The starting design was a 119-residue nanobody set against the sulfur carrier subunit of a bacterial molybdopterin synthase, covering a patch of strands and neighbouring loops with all three of its CDRs and part of its framework. Every structure and binding effect described here was computed, and none was measured.

Target sequence: MKISVRLFGTLGRNRPDYEPAATGFEIEIPENAKVGDLLAHLKIVESDRAVVAINARVLKPDDILPSGAVVHVFQSVFGG

Starting nanobody sequence: QVQLQESGGGLVQAGGSLRLSCAASGSIRGMHILGWYRQAPGKLRELVAAIIEGEPPVYADSVKGRFTISRDNAKNTVYLQMNSLKAEDTAVYYCNALRETYEGDYNYWGQGTQVTVSS

Modelled complex:
Amino acid sequence: MKISVRLFGTLGRNRPDYEPAATGFEIEIPENAKVGDLLAHLKIVESDRAVVAINARVLKPDDILPSGAVVHVFQSVFGG
Amino acid sequence: QVQLQESGGGLVQAGGSLRLSCAASGSIRGMHILGWYRQAPGKLRELVAAIIEGEPPVYADSVKGRFTISRDNAKNTVYLQMNSLKAEDTAVYYCNALRETYEGDYNYWGQGTQVTVSS
């Protein structure tokens, strides 16, 4: 299934396929993938303190990603 | 450089309301994310609510329907209206503003304001 991802803060840095301040990028992931599977695919580790939001809701790693989702990923703690 | 200063915290009984304000020393127009986070003793800082540019506001499940984030660009201020407060809402509340640019990120945090909800 296809989903759109927008990364914020340092999560988007040093990614060759990601342009900061852009509308995000599209990825292909397995059907019924969880939020945790997405974070692993993006190589976002627990120390990044990522917050995942879809449809105005904060999601947890065990939540299922809806097909065609627009996913916003940002950090809850992050140096200035 | 933008500085953020929270106000409006305090002691309130369960079921009560508070309105937090976050005054910025510069323009909040053009910020990609404006948000409120909270940290209770012994817990990690968690997102409470955020305004993401071009999107409806985002809320944590624990506060949805009770809290409302808003902003006033003319006053360079972000608000968090907190209704139906519970003891579990006791925490230090932090304001956050993020602007991404091609050359780097500008990420600003306030110093926090204590909210204490007595049961």

Residues are numbered sequentially along each chain, not by an antibody scheme. Binder residues H32, I33, I52, L98 and E100 gathered around target F8, while I33, L47 and I52 lay against target F74. On one flank, binder V58 rested on target A53, A56 and R57, and binder D61 formed a salt bridge with that arginine. On another, D105 of CDR3 paired with target R13. Framework residues Y37, L44 and W109 extended the interface toward target R49, Q75 and S76.

The first mutant, V58W, put a tryptophan in CDR2 where valine had touched target A53, A56 and R57. Predicted affinity decreased, and the starting design was kept. The mutant could not be placed on the target with confidence, so its contacts were unknown. A rigid indole may have been too bulky for this patch.

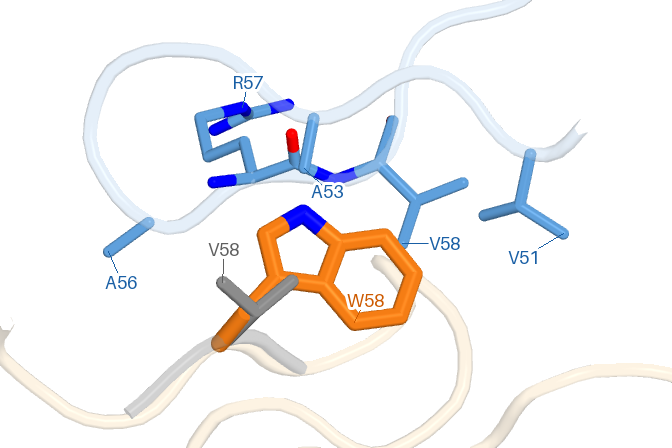
V58W laid onto the starting pose near target A53, A56 and R57, with the old side chain in gray, the new one in orange and target residues in blue. In every panel, a dashed line is a polar contact in that particular model; the text follows the consensus of the predictions, so the two can differ.

E53R/Y59F reversed a charge and removed a hydroxyl in CDR2. Binder E53 had only grazed target R6, and Y59 had made marginal contact with target A56, R57 and V58. The double mutant scored below the starting design. No reliable binding geometry emerged. Repulsion between the new arginine and target R6 was plausible, but the effects of the two substitutions could not be separated.

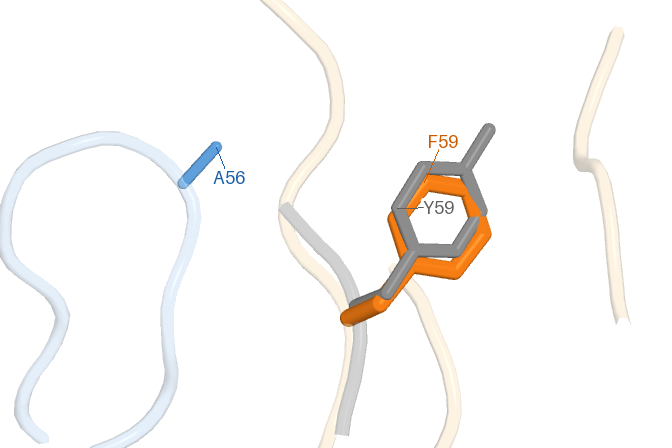
The Y59F substitution beside target A56.

In CDR1, H32I replaced a histidine that lay against target F8 with a branched hydrocarbon side chain. Predicted affinity was about the same, and the substitution was not carried forward. Isoleucine kept the contact with F8, and elsewhere binder D105 gained a hydrogen bond to the backbone of target T10. The contact at position 32 apparently did not depend on the imidazole ring.

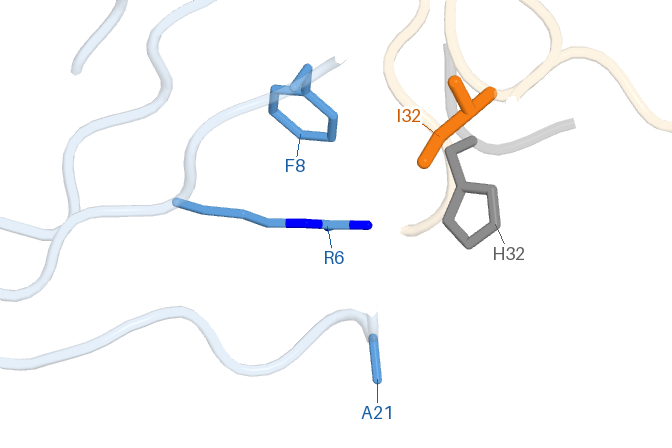
H32I with target R6, F8 and A21.

A50M lengthened a small CDR2 side chain that had just reached target F74. Predicted binding was weaker than for the starting design, and the mutant's position on the target was uncertain. Since binder I33, L47 and I52 already surrounded F74, there may have been little room for methionine.

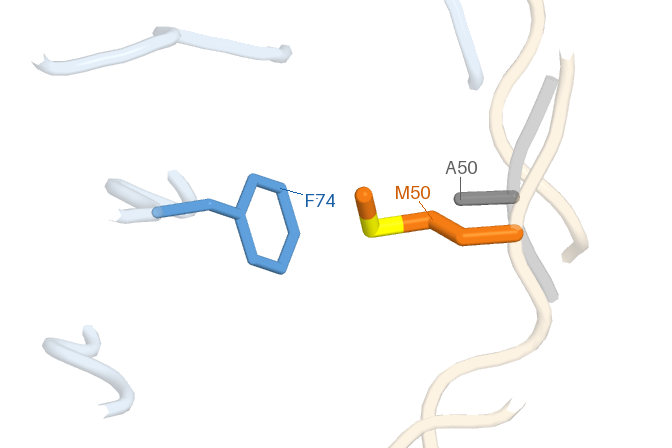
A50M next to target F74.

E100S shortened a CDR3 glutamate that both leaned on target F8 and formed a hydrogen bond to the backbone of target G9. The substitution was predicted to destabilize the complex relative to the start. It gave no dependable structure, but serine, although able to form hydrogen bonds, probably lacked the reach to make both contacts.

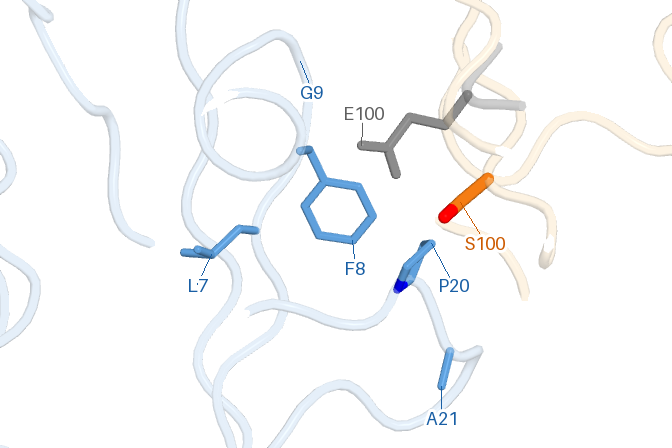
E100S among target F8, G9, P20 and A21.

I33L moved the branch point of the CDR1 side chain that touched both F8 and F74 of the target. The mutant scored about level with the starting design, which remained the best design so far. Leucine still packed against F74 but no longer against F8, a loss that this interface seemed able to absorb.

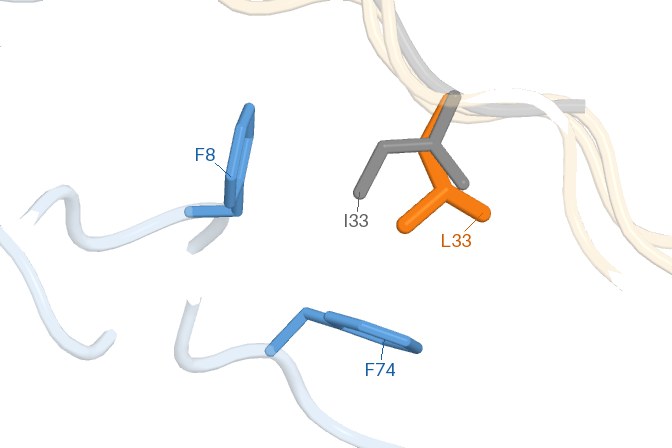
I33L with target F8 and F74.

At the same position, I33Y offered target F8 and F74 an aromatic ring in place of isoleucine. Predicted affinity was lower than at the start, and no clear arrangement of the complex was found. Aromatic rings often pair well, but tyrosine may have been too large or too polar for a space that had accepted leucine.

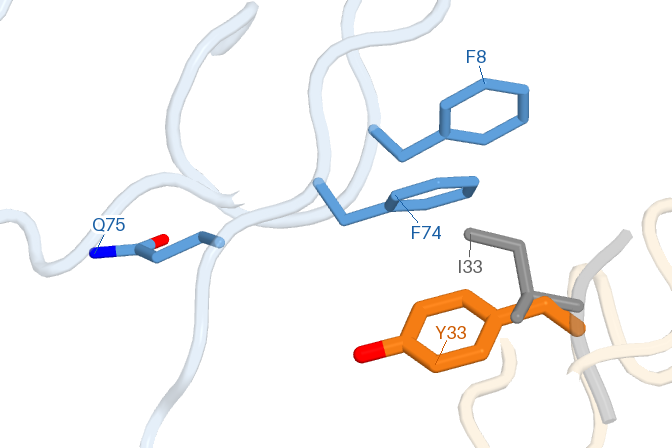
I33Y near target F8, F74 and Q75.

E100V exchanged the binder glutamate that contacted target F8 and the G9 backbone for a short, nonpolar residue. This mutant scored below the starting design, and its contacts could not be assigned. Taken with the serine result, it suggested that neither a small polar group nor a small hydrophobic one could replace a long side chain with a polar tip.

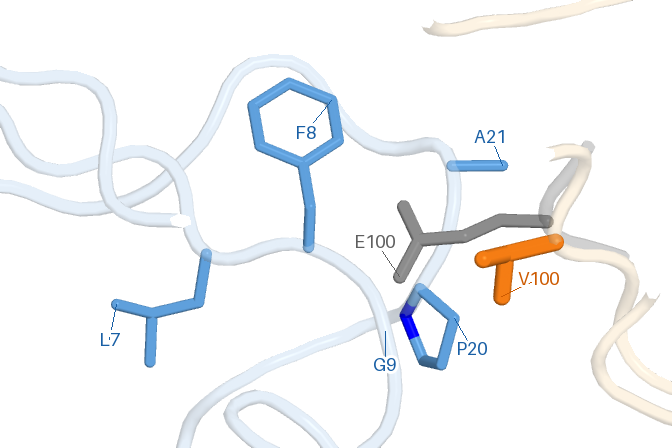
E100V laid onto the starting pose beside target F8, G9, P20 and A21.

A50G removed the binder methyl group that had brushed target F74. Predicted affinity fell relative to the start, with no trustworthy pose to examine. Glycine may have left a cavity or loosened the backbone at the base of CDR2. As methionine had also fared worse, alanine seemed well sized for the site.

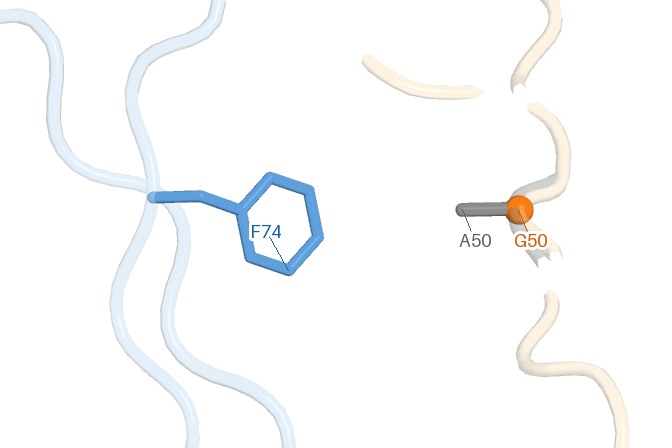
A50G laid onto the starting pose, with target F74.

In CDR3, L98V trimmed a leucine that rested on target F8. Predicted binding was weaker than with leucine. The model did not settle on a binding mode, but a likely explanation was that valine, being shorter and branched closer to the backbone, could not cover the ring as well.

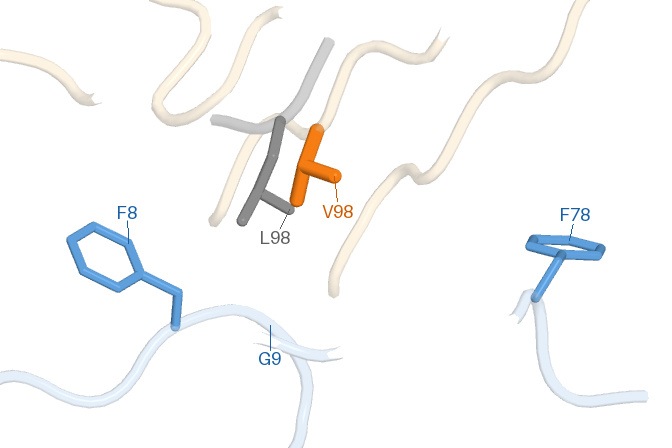
L98V facing target F8, G9 and F78.

I52V/D105I altered two loops at once. Binder I52 had touched target F8, H72 and F74, while D105 had lain against target G9 and formed the salt bridge with R13. Together the substitutions were predicted to destabilize the starting complex. The new contacts were unresolved, and the cause could have been thinner packing in the centre, loss of the charge pair, or both.

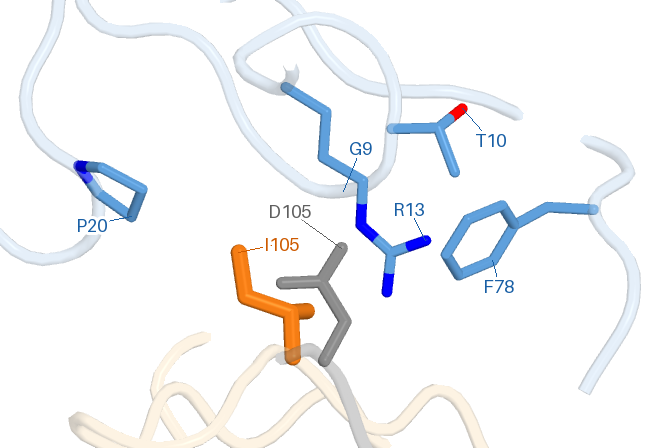
D105I laid onto the starting pose near target G9, T10 and R13.

Y59D placed a small acidic residue in CDR2, where tyrosine had only skimmed target A56, R57 and V58. Predicted affinity increased, and this mutant became the best design so far. Aspartate made only glancing contact with target A56 and V58, while binder E100, in another loop, gained a hydrogen bond to target Y18. The local contacts did not explain the gain, although a negative charge may have suited a flank bearing target R57 and K60.

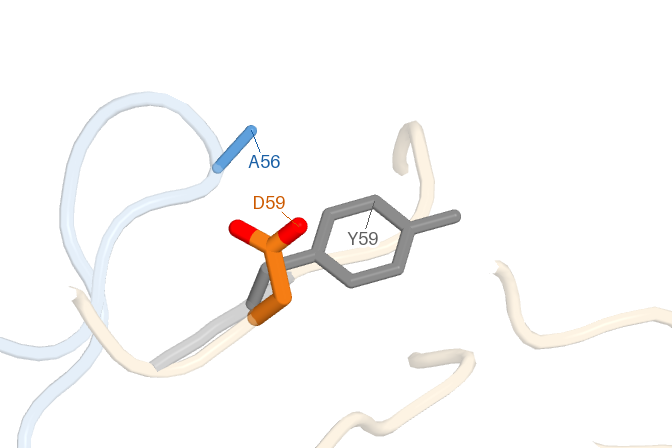
Y59D alongside target A56.

With Y59D in place, I33M/E100D changed the isoleucine touching target F8 and F74 and the glutamate touching target F8, G9 and Y18. The mutant scored far below the best design so far and could not be positioned reliably. Aspartate kept the charge but may have fallen short of glutamate's partners, and flexible methionine may have fitted the rings less snugly. Neither substitution was tested alone.

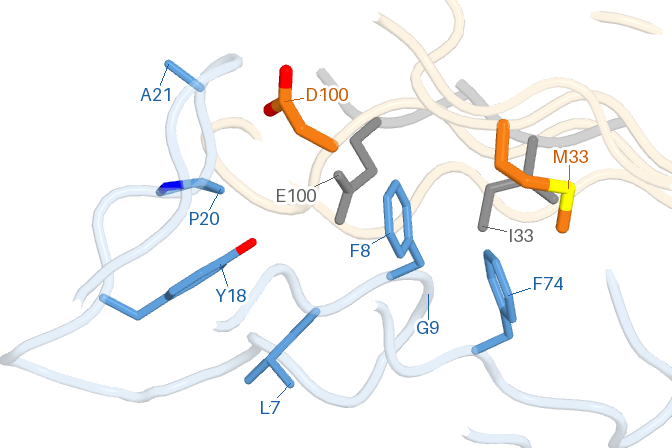
I33M and E100D with target F8, G9, Y18 and F74.

V58M/L98F, also made on the Y59D design, enlarged two hydrophobic binder residues: the valine on target A53, A56 and R57, and the leucine on target F8. Predicted binding was stronger, and both substitutions were carried forward. Methionine lay across target A53, A56 and V58, and phenylalanine reached target F8, G9 and F78. Binder P56 now touched target A56, and binder D61 gained packing and a salt bridge with target K60. Binder D105 and W109 lost their packing against target G9 and S76, respectively. Fuller coverage of nonpolar surface probably helped, though the gain could not be assigned to either substitution.

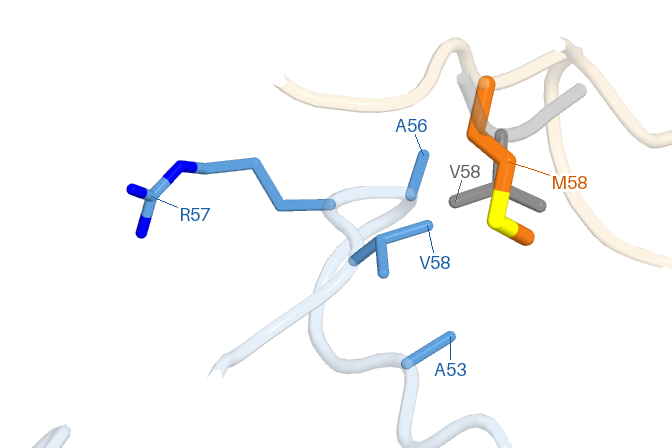
Binder V58M against target A53, A56, R57 and V58.

D105W replaced the CDR3 aspartate that paired with target R13 by a large aromatic residue. Predicted affinity was lower than that of the V58M/Y59D/L98F design. Tryptophan spread over target G9, T10 and R13, and binder E53 gained a salt bridge with target R6. However, binder L47 lost contact with target V51, and E100 lost a hydrogen bond to the backbone of target A21. The added contacts apparently did not repay these losses and that of the R13 salt bridge.

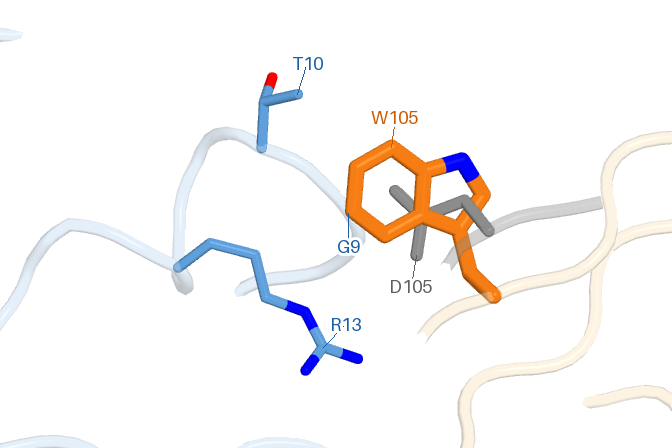
D105W beside target G9, T10 and R13.

I33L was then made in the V58M/Y59D/L98F design, where isoleucine still touched target F8 and F74. Predicted affinity decreased sharply, and no credible pose was obtained. The same substitution had been about neutral in the starting design. Perhaps the interface, now with binder F98 also against F8, had less freedom to adjust to a differently branched side chain.

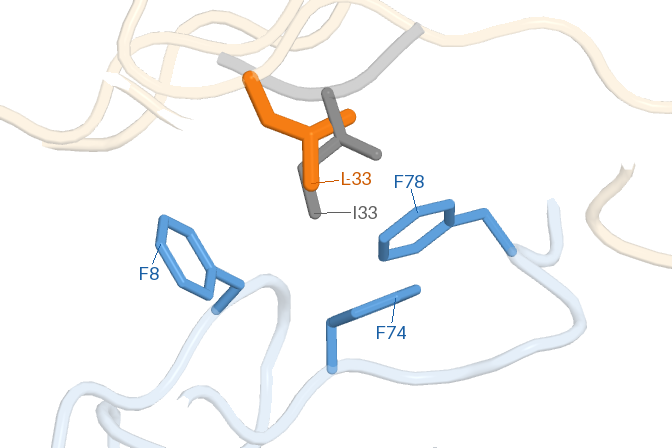
I33L near target F8, F74 and F78.

I33G, on the same background, removed altogether the side chain that spanned target F8 and F74. Predicted binding was far weaker. The geometry of the complex remained uncertain, but glycine probably left a gap at the hydrophobic centre and made CDR1 more flexible.

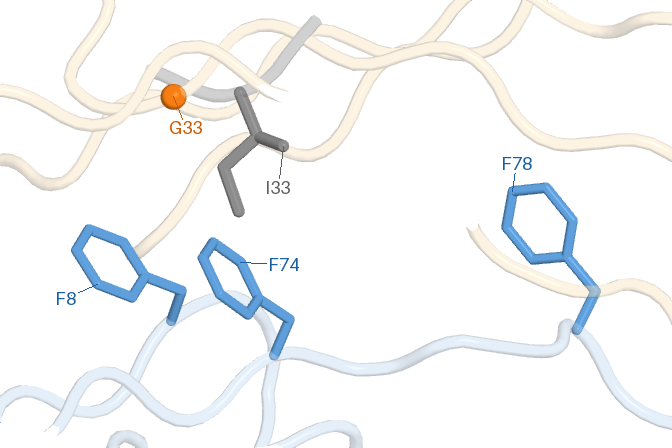
I33G with target F8, F74 and F78.

G104A added a methyl group to a CDR3 glycine whose backbone formed a hydrogen bond with target R13. The mutant scored far above the best design so far and took its place. Alanine kept that bond, and binder D105 regained its packing against target G9. Binder D61 lost its packing against target K60, and E100 its bond to the target A21 backbone. Because alanine made no new contact of its own, it may have acted by restricting the loop to a shape suited to R13.

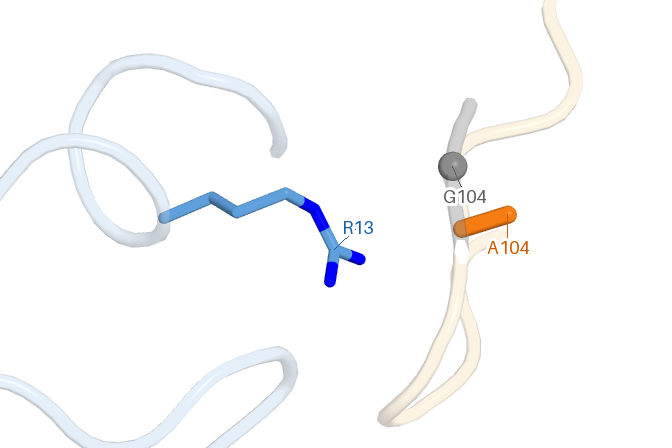
G104A next to target R13.

With G104A retained, M58H introduced a polar ring where the binder's methionine lay against target A53, A56, V58 and F74. Predicted affinity was much lower, and methionine was kept. The mutant had no well-defined placement. Histidine, like tryptophan earlier, may have been unable to follow a nonpolar surface that suited aliphatic side chains.

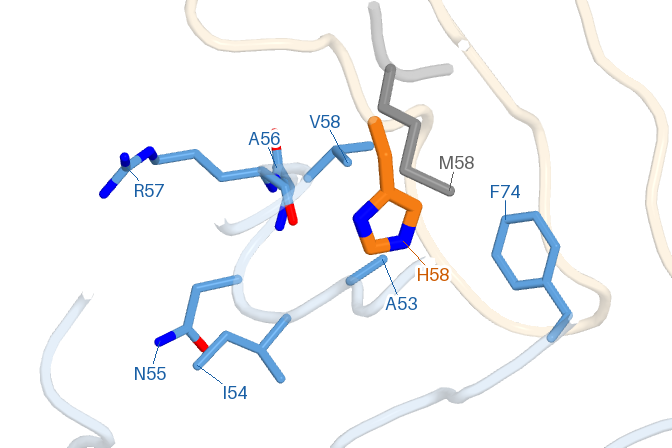
M58H among target A53, A56, V58 and F74.

The best design overall was V58M/Y59D/L98F/G104A. Its predicted affinity was far higher than that of the starting design, and its interface was modelled with confidence.

Final nanobody sequence: QVQLQESGGGLVQAGGSLRLSCAASGSIRGMHILGWYRQAPGKLRELVAAIIEGEPPMDADSVKGRFTISRDNAKNTVYLQMNSLKAEDTAVYYCNAFRETYEADYNYWGQGTQVTVSS

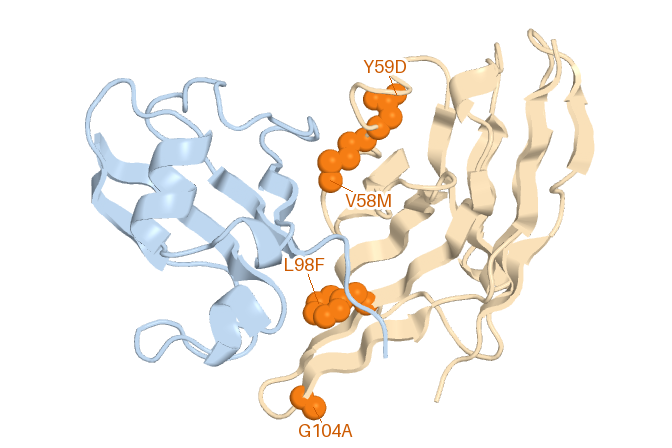
The whole final complex, with the target in pale blue, the binder in pale orange and the side chains that differ from the start as orange spheres.

The predictions favored a binder that enclosed target F8 and F74 in closely fitted hydrophobic side chains: isoleucine at 33 and 52, leucine at 47 and a small alanine at 50. They also favored phenylalanine at 98, over target F8 and G9, together with a flexible methionine at 58, over target A53, A56, V58 and F74, although these two were only introduced as a pair.

Around that centre, the predictions favored acidic residues and backbone hydrogen bonds. Glutamate at 100 reached both target F8 and the G9 backbone. Target R13 was held by binder D105 and the backbones of T101, Y102 and A104, with alanine strongly preferred to glycine at 104. On the other flank, binder D61 paired with target K60, and aspartate was preferred to tyrosine at 59 despite making little contact.

The changes to avoid, by the same predictions, were tryptophan or histidine at 58, a larger or smaller residue at 50, shorter side chains at 98 or 100, and a hydrophobic replacement for D105. No substitution tried at position 33 improved on isoleucine, and even leucine, tolerated at first, was predicted to be very costly once other parts of the interface had changed.